# A two-helix minibinder against the MINDY hydrolase

A phenylalanine on a strand of the target, ubiquitin carboxyl-terminal hydrolase MINDY, lay within reach of successive turns of the binder's second helix. Around it stretched a largely nonpolar surface of strands, loops and an N-terminal helix. The binder was a minibinder of 78 residues. All structures and binding changes described here came from computational prediction, and none was measured in the laboratory.

Target sequence: MEDPTQSLINLALTGSATPHLHNGELLYDDKGNLLPHPVHGIQTRSQIGFMFWDKGEDPEKRTEVGSMLKTPKNPVWVSKVNGQFGLLFSLNPELVSDWRVENKFTMWYYTGLLSQVKPTVLSIETRVGRPRPKTGLQRREEENKIPPLENCIMTKWYGADVKWNGTVPFV

Starting binder sequence: MSKDAREDKLELLKELRKALEEFEKAYEEDSSGNGDDSDKKKEDSEEMIEIAMKVFDEFLELLREEEKKEKKERKKKR

The predicted pose of the binder on its target:
């Protein structure tokens, strides 16, 4: 997943130009073999985070964004969804420090595109205990049933039920 | 990488960091409890939304332009 744009984003968000999104040092590959050199990821919790989802990835091998970016110090995320950049943010700073706030919260989604006059308000309620799909085919089927942005939100809040408050999902 | 291409990336980085720093400062001021009650925090919340639009509008467009340039460069290498 080398991506010069991702290195630029990571440099802006964290001060580190690593293109990688995982926390800390990765010593082993996904099969448990020792890597020849550690893969350097994100070392400290960022002020503004990053969320990522792309339908083109293999559902069983999706990019996982580490908690240093996924749970930043402020509830503000740069998002990349199917190649579309945007901003997700909450006005409640406790969203990233109090687990009870994660049960039900509001976010704003902003793209800056001319088709979006104002940030879209999203009402999110997280259902605990929602069963996870067991196979890549089942994951793909579930992903195809909801908008890509909701899939992106579920990378942090699995089981999220997203209401678009009168806006037709457009991403 | 040519000198012009490096300078373009450095300028992009500067603008991205400036936008993020402005948003972080505004968010910290809102969370510090300036104002005496929750009604003032609601007014500050609308200001945060306006700041997000103002500050991140160009930031997001710069990211889109950089991604577009990267994709064009990949396609031209055939």
């Amino acid at each position: 997943m080398e991506d010069p744009t991702q290195s630029l984003i990571n440099l802006a968000l964290t001060g580190s130009a690593t293109p990688h999104l995982h926390n800390g040092e990765l010593l082993y590959d996904d099969k448990g073999n020792l890597l020849p050199h550690p893969v350097h990821g994100i070392q400290t919790r960022s002020q503004i985070g990053f969320m990522f989802w792309d339908k083109g990835e293999d559902p069983e091998k999706r990019t996982e964004v580490g908690s240093m970016l996924k749970t930043p110090k402020n509830p503000v995320w740069v998002s990349k969804v199917n190649g579309q950049f945007g901003l997700l943010f909450s006005l409640n700073p406790e969203l990233v420090s109090d687990w009870r706030v994660e049960n039900k919260f509001t976010m704003w989604y902003y793209t800056g595109l001319l088709s979006q006059v104002k940030p879209t308000v999203l009402s999110i309620e997280t259902r605990v205990g929602r069963p996870r799909p067991k196979t890549g085919l089942q994951r793909r089927e579930e992903e195809n049933k909801i908008p890509p942005l909701e899939n992106c939100i579920m990378t942090k809040w699995y089981g999220a039920d997203v209401k678009w408050n009168g806006t037709v999902p457009f991403v | 990488m040519s000198k012009d291409a490096r300078e373009d990336k450095l300028e992009l980085l500067k603008e991205l960091r400036k936008a993020l720093e402005e948003f972080e400062k505004a968010y910290e001021e809102d969370s510090s409890g300036n104002g005496d009650d929750s009604d003032k925090k609601k007014e500050d919340s609308e200001e945060m939304i306006e700041i997000a639009m103002k500050v991140f509008d160009e930031f997001l467009e710069l990211l889109r332009e950089e991604e577009k340039k990267e994709k064009k460069e990949r396609k031209k290498k055939r």

Each candidate carried several replacements in the binder and was compared with the working design, the best found up to that point.

## The second helix, around the target's Phe85

The first candidate, A52I+R64M+E70I, greatly reduced predicted binding and was set aside. The binder's Arg64 had hydrogen-bonded to the backbone of the target's Phe85 and Thr111 and rested against Leu113. Methionine cannot donate such bonds and only grazed Phe85, a plausible source of the loss. Ile52 and Ile70 kept their predecessors' target partners, Phe89 and Pro4 respectively.

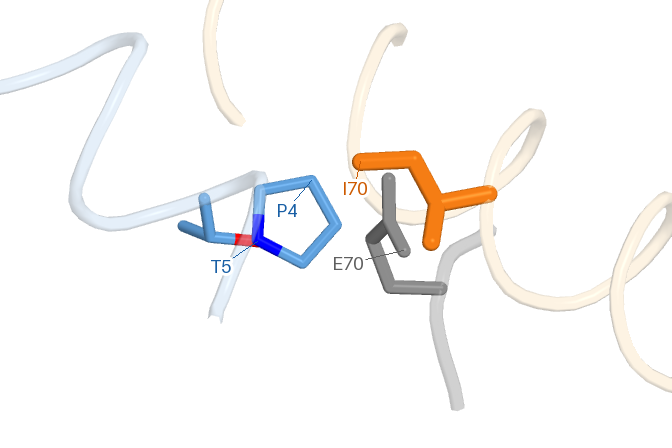
E70I beside the target's Pro4 and Thr5, with the old side chain gray, the new one orange and target residues blue. Throughout, dashed lines are the polar contacts of just the one model drawn; a bond that most other predictions lack is treated as absent in the text.

With L20V+D57N+F59L+E70Q, the modelled interface deteriorated sharply. The binder's Asn57 preserved the hydrogen bond to the target's Tyr110, Gln70 added one to Thr5, and Val20 still met Ile48. However, Leu59 scarcely reached the target's Val78, which phenylalanine had covered, and the binder's Leu60 lost Gly86 and Thr111. No single replacement could be blamed, and the starting sequence remained the working design.

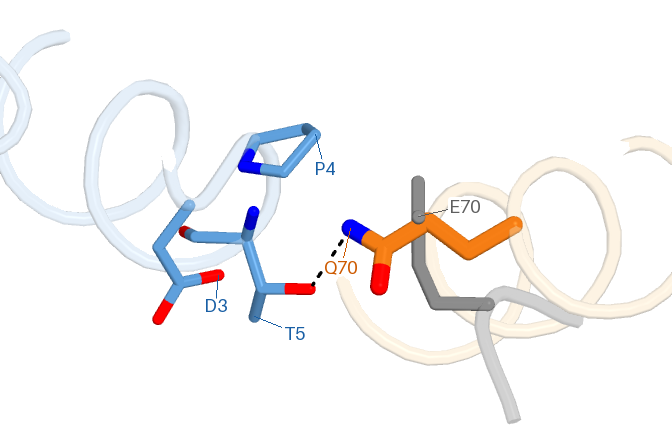
E70Q near the target's Asp3, Pro4 and Thr5.

M53Q+L63Y was predicted to be deleterious and was dropped. Like methionine, the binder's Gln53 lay against the target's Tyr110 and Pro119. Tyr63 kept the target's Phe85 but exchanged Ile9 for Thr5, while the neighbouring Arg64 lost its bond to the Phe85 backbone. Both replacements brought polar groups to nonpolar contacts, which may have been costly.

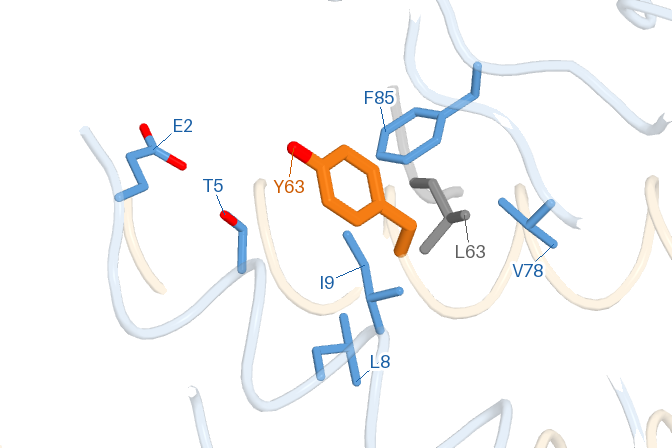
L63Y among target residues including Thr5, Ile9 and Phe85.

For L20F+F23V+L63F+R64Y, predicted binding was essentially unchanged, so the working design stayed. The binder shifted on the target. Its Phe20 extended from the target's Ile48 to Ala12, Leu13 and Val78, whereas Val23 retained little contact with Val76. Phe63 met the target's Thr5 and Phe85, and Tyr64 found no stable partner. The broader packing at position 20 may have offset the loss of arginine's hydrogen bonds.

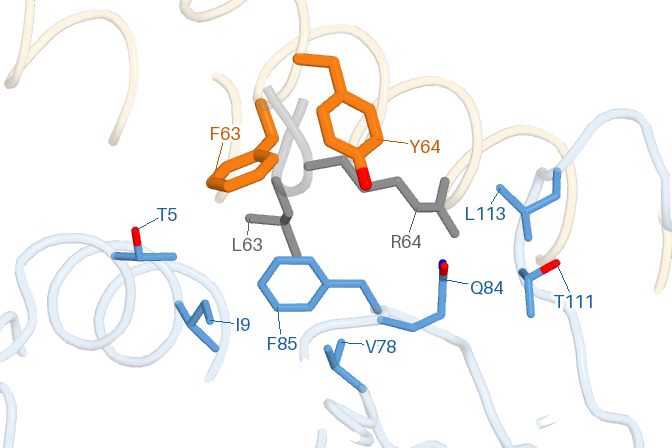
L63F and R64Y near target residues including Thr5, Phe85, Thr111 and Leu113.

## The loops near the target's Leu91 and the adjoining strands

Y27W+I49M+E67T+R74L strongly reduced predicted binding and was discarded. The binder could not be placed reliably, so only the old contacts offered clues. Its Tyr27 had lain against the target's Asn74, Pro75 and Pro93, its Ile49 against Phe89, Leu91 and Trp108, and its Glu67 had formed a salt bridge with Lys80. Altering these well-separated anchors together may have been too disruptive.

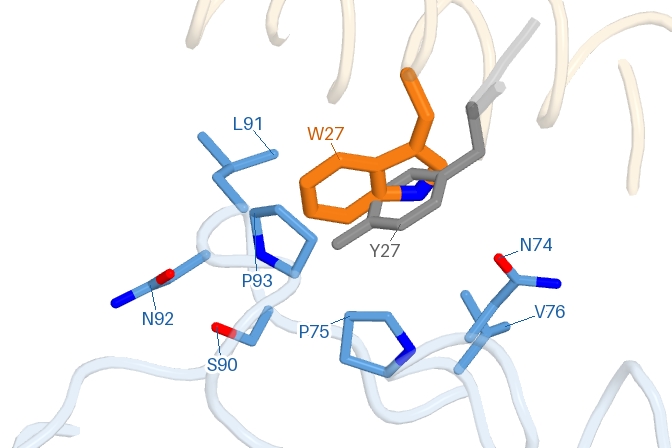
Y27W beside target residues including Pro75, Ser90 and Pro93.

The modelled interface improved with L16F+Y27F+S31R, which became the working design. Without the tyrosine hydroxyl, binder position 27 gave up a hydrogen bond to the backbone of the target's Ser90. The ring now sat among Pro75, Val76, Leu91 and Pro93, a nonpolar setting that probably suited phenylalanine. The binder's Phe16 kept leucine's contact with the target's Ala12, and Arg31 had no persistent partner. The individual contributions were not separated.

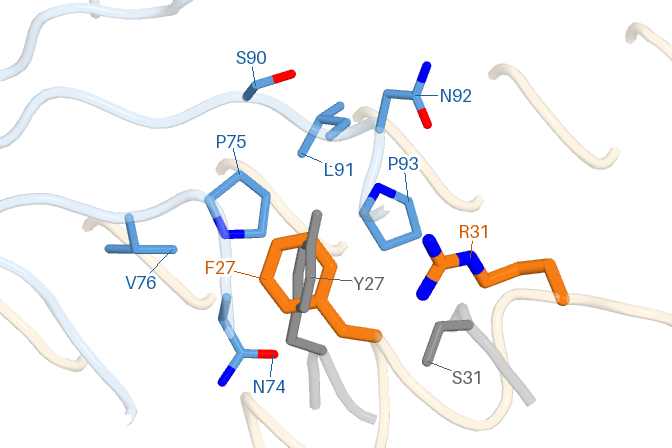
Y27F and S31R near target residues including Pro75, Val76, Leu91 and Pro93.

Predicted binding fell steeply with F23Y+R64Y+R74K, and the candidate was not kept. The binder's Phe23 had rested on the target's Val76, whereas tyrosine only brushed Phe89, Ser90 and Leu91. Tyr64 hydrogen-bonded to the target's Gln84 and the Phe85 backbone but gave up Thr111 and Leu113, and position 74 remained out of contact. Since R64Y had also appeared in a neutral candidate, it was not an obvious sole cause.

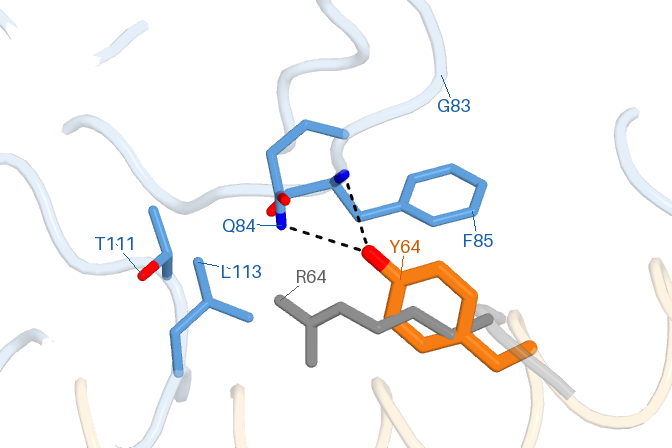
R64Y beside target residues including Gln84, Phe85, Thr111 and Leu113.

I49K+F59V was predicted to be severely deleterious and was rejected. No dependable binding arrangement emerged. The binder's Ile49 had occupied a patch formed by the target's Phe89, Leu91, Trp108 and Pro119, where burying a lysine charge would be expected to carry a penalty. Valine also shortened binder position 59, which had touched the target's Ala12.

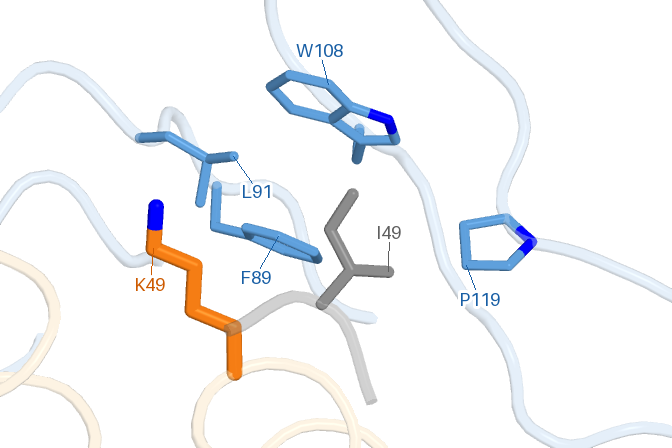
I49K, laid onto the earlier design's pose, with the target's Phe89, Leu91, Trp108 and Pro119.

E21R+S38K+S45D+F59L improved predicted binding, and all four replacements were carried forward. The binder's Asp45 lay against the target's Leu91, which serine had hardly reached, and Leu59 maintained the contact with Ala12. Arg21 and Lys38 made no steady contacts. Elsewhere, the target's Gln47 gained hydrogen bonds from the binder's Arg17 and Glu24, suggesting an indirect benefit. F59L had earlier belonged to a much poorer candidate, so its own effect remained uncertain.

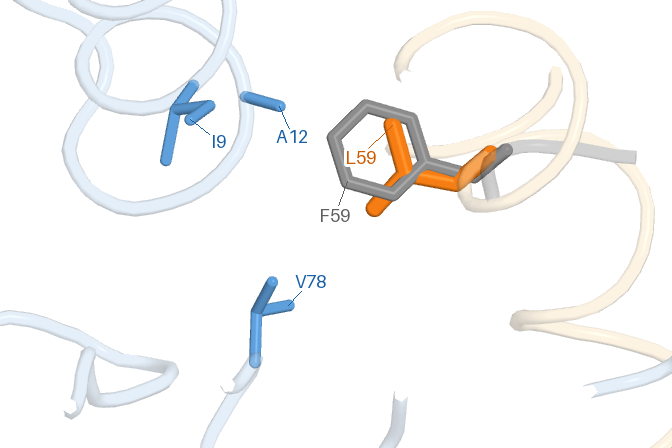
F59L near the target's Ile9, Ala12 and Val78.

Under F27R+E67D, the modelled interface deteriorated, and the working design was retained. The binder's Arg27 reached the target's Pro75 and Pro93 but lost Val76 and Leu91, consistent with a charged chain replacing the nonpolar ring poorly. Asp67 preserved the salt bridge to the target's Lys80, though not the hydrogen bond to Thr5. The bonds to the target's Gln47 also disappeared.

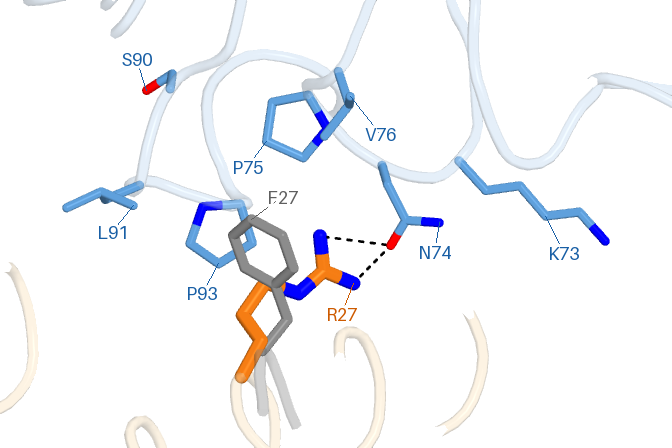
F27R among target residues including Pro75, Val76, Leu91 and Pro93.

## The central strands, around the target's Leu87 and Tyr110

R17T+L60Y+E70V+E73F brought a large reduction in predicted binding and was abandoned. The binder moved, and none of the new side chains held a stable contact. Its Leu60 had fitted against the target's Phe85, Gly86, Tyr110 and Thr111, a space perhaps too tight for tyrosine. The binder also lost the hydrogen bonds from Arg17 to the target's Gln47 and Ala12 backbone, and from Glu70 to Thr5.

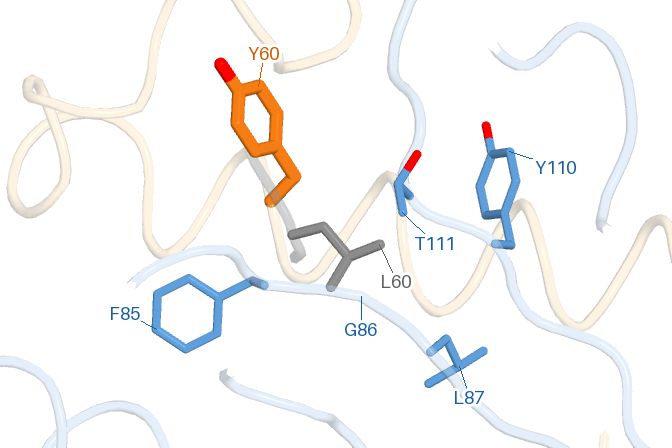
L60Y with the target's Phe85, Gly86, Leu87, Tyr110 and Thr111.

F56N+L63E was predicted to be highly deleterious and was not adopted. The binder's Phe56 had covered the target's Ile48, Val76 and Leu87. Asparagine instead met Gly86, Tyr110 and Thr111, bonding to the backbone of the last. Glu63 kept the target's Phe85 but lost Leu8 and Ile9. The new bond probably could not repay the cost of placing an amide and a carboxylate on this hydrophobic surface.

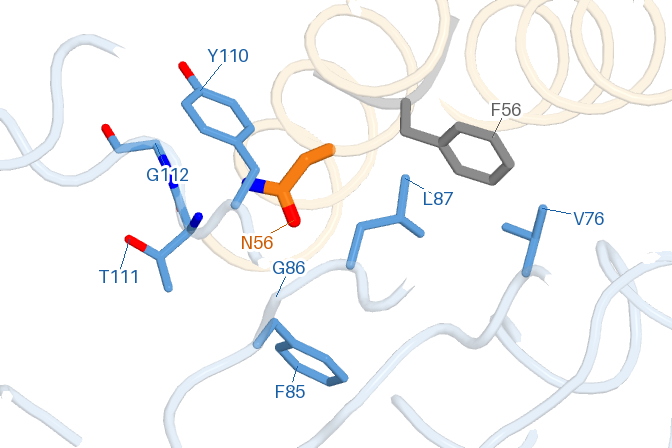
F56N among target residues including Val76, Leu87, Tyr110 and Thr111.

With R6I+F56A, predicted binding improved, giving a new working design. The binder's Ile6 reached the target's Leu11, where arginine had made no lasting contact. Ala56 sat against the target's Leu87 and Tyr110, and the binder's Phe16 picked up Ile48, which the old ring had touched. The binder's Met1 also met the target's Ala17, although Arg17 lost its hydrogen bonds. Added nonpolar packing may explain the gain, but neither replacement was tested alone.

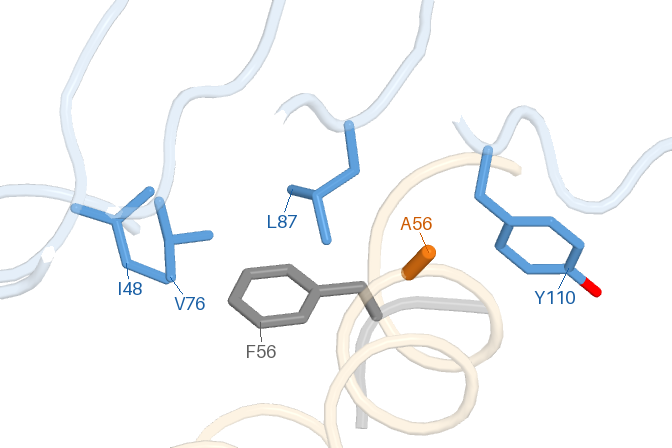
F56A with the target's Ile48, Val76, Leu87 and Tyr110.

## The target's N-terminal helix

The modelled interface deteriorated greatly with E66L+K77N, which was set aside. The binder's Glu66 had spanned the target's Pro4, Thr5 and Leu8, but leucine touched only Leu8. Position 77 had no steady contact before or after. The binder's Met1 and Leu10 also lost the target's Ala17 and Leu11 respectively, suggesting a looser fit along this helix.

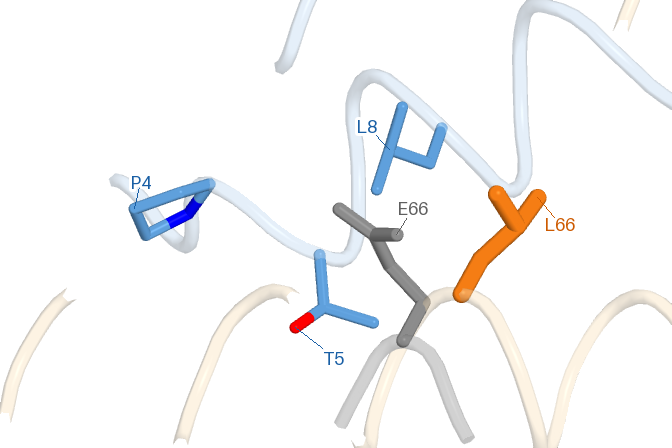
E66L beside the target's Pro4, Thr5 and Leu8.

L20Y+A56W+E66Y left predicted binding much reduced, and the working design stood. The binder's Tyr20 kept the target's Ile48 and added a hydrogen bond to Asn74, Trp56 covered Ile48, Val76 and Leu87, and Tyr66 retained all of glutamate's partners. These contacts did not explain the decline, although the binder's Met1 and Leu10 again lost theirs.

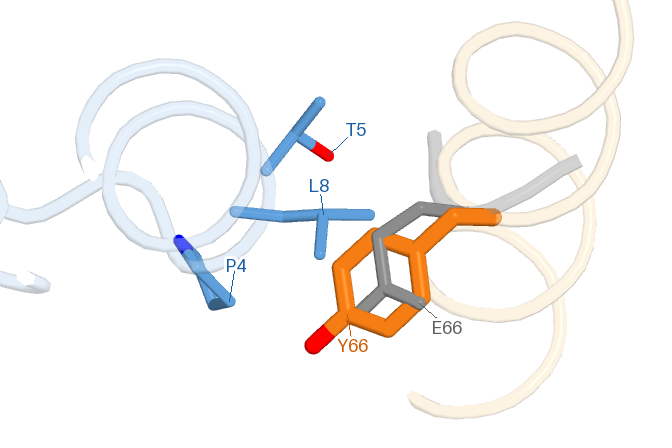
E66Y beside the target's Pro4, Thr5 and Leu8.

## What the target wants from a binder

The best design overall combined R6I+L16F+E21R+Y27F+S31R+S38K+S45D+F56A+F59L. Its predicted binding was greatly improved over the start, and its interface was modelled with confidence.

Final binder sequence: MSKDAIEDKLELLKEFRKALREFEKAFEEDRSGNGDDKDKKKEDDEEMIEIAMKVADELLELLREEEKKEKKERKKKR

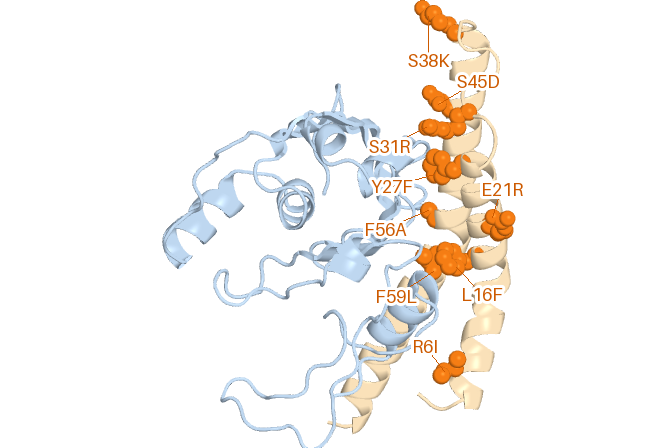
The whole final complex, with the target pale blue, the binder pale orange and side chains that differ from the start shown as orange spheres.

Because replacements always came in groups, preferences at single positions remained inferences. The predictions favored a continuous nonpolar face. On the binder's first helix, Ile6, Leu10, Leu13 and Phe16 covered the target's Leu8, Leu11 and Ala12, while Leu20 met Ile48, Phe23 met Val76, and Phe27 lay among Pro75, Leu91 and Pro93. On the second helix, they favored aliphatic side chains: Ile49 by the target's Phe89 and Trp108, Met53 by Tyr110, a small Ala56 by Leu87, and Leu60 and Leu63 against Phe85.

The favored polar residues bordered this face. The binder's Asp57 bonded to the target's Tyr110, Arg64 to the Phe85 and Thr111 backbone, and Glu70 to Thr5, while Glu67 paired with Lys80 and Glu66 lay along the N-terminal helix.

The predictions argued against charges at binder positions 27, 49 and 63, asparagine or tryptophan at 56, tyrosine at 60, and leucine or tyrosine at 66. Extra bulk or a new hydrogen bond did not reliably improve predicted binding, especially when contacts were lost elsewhere.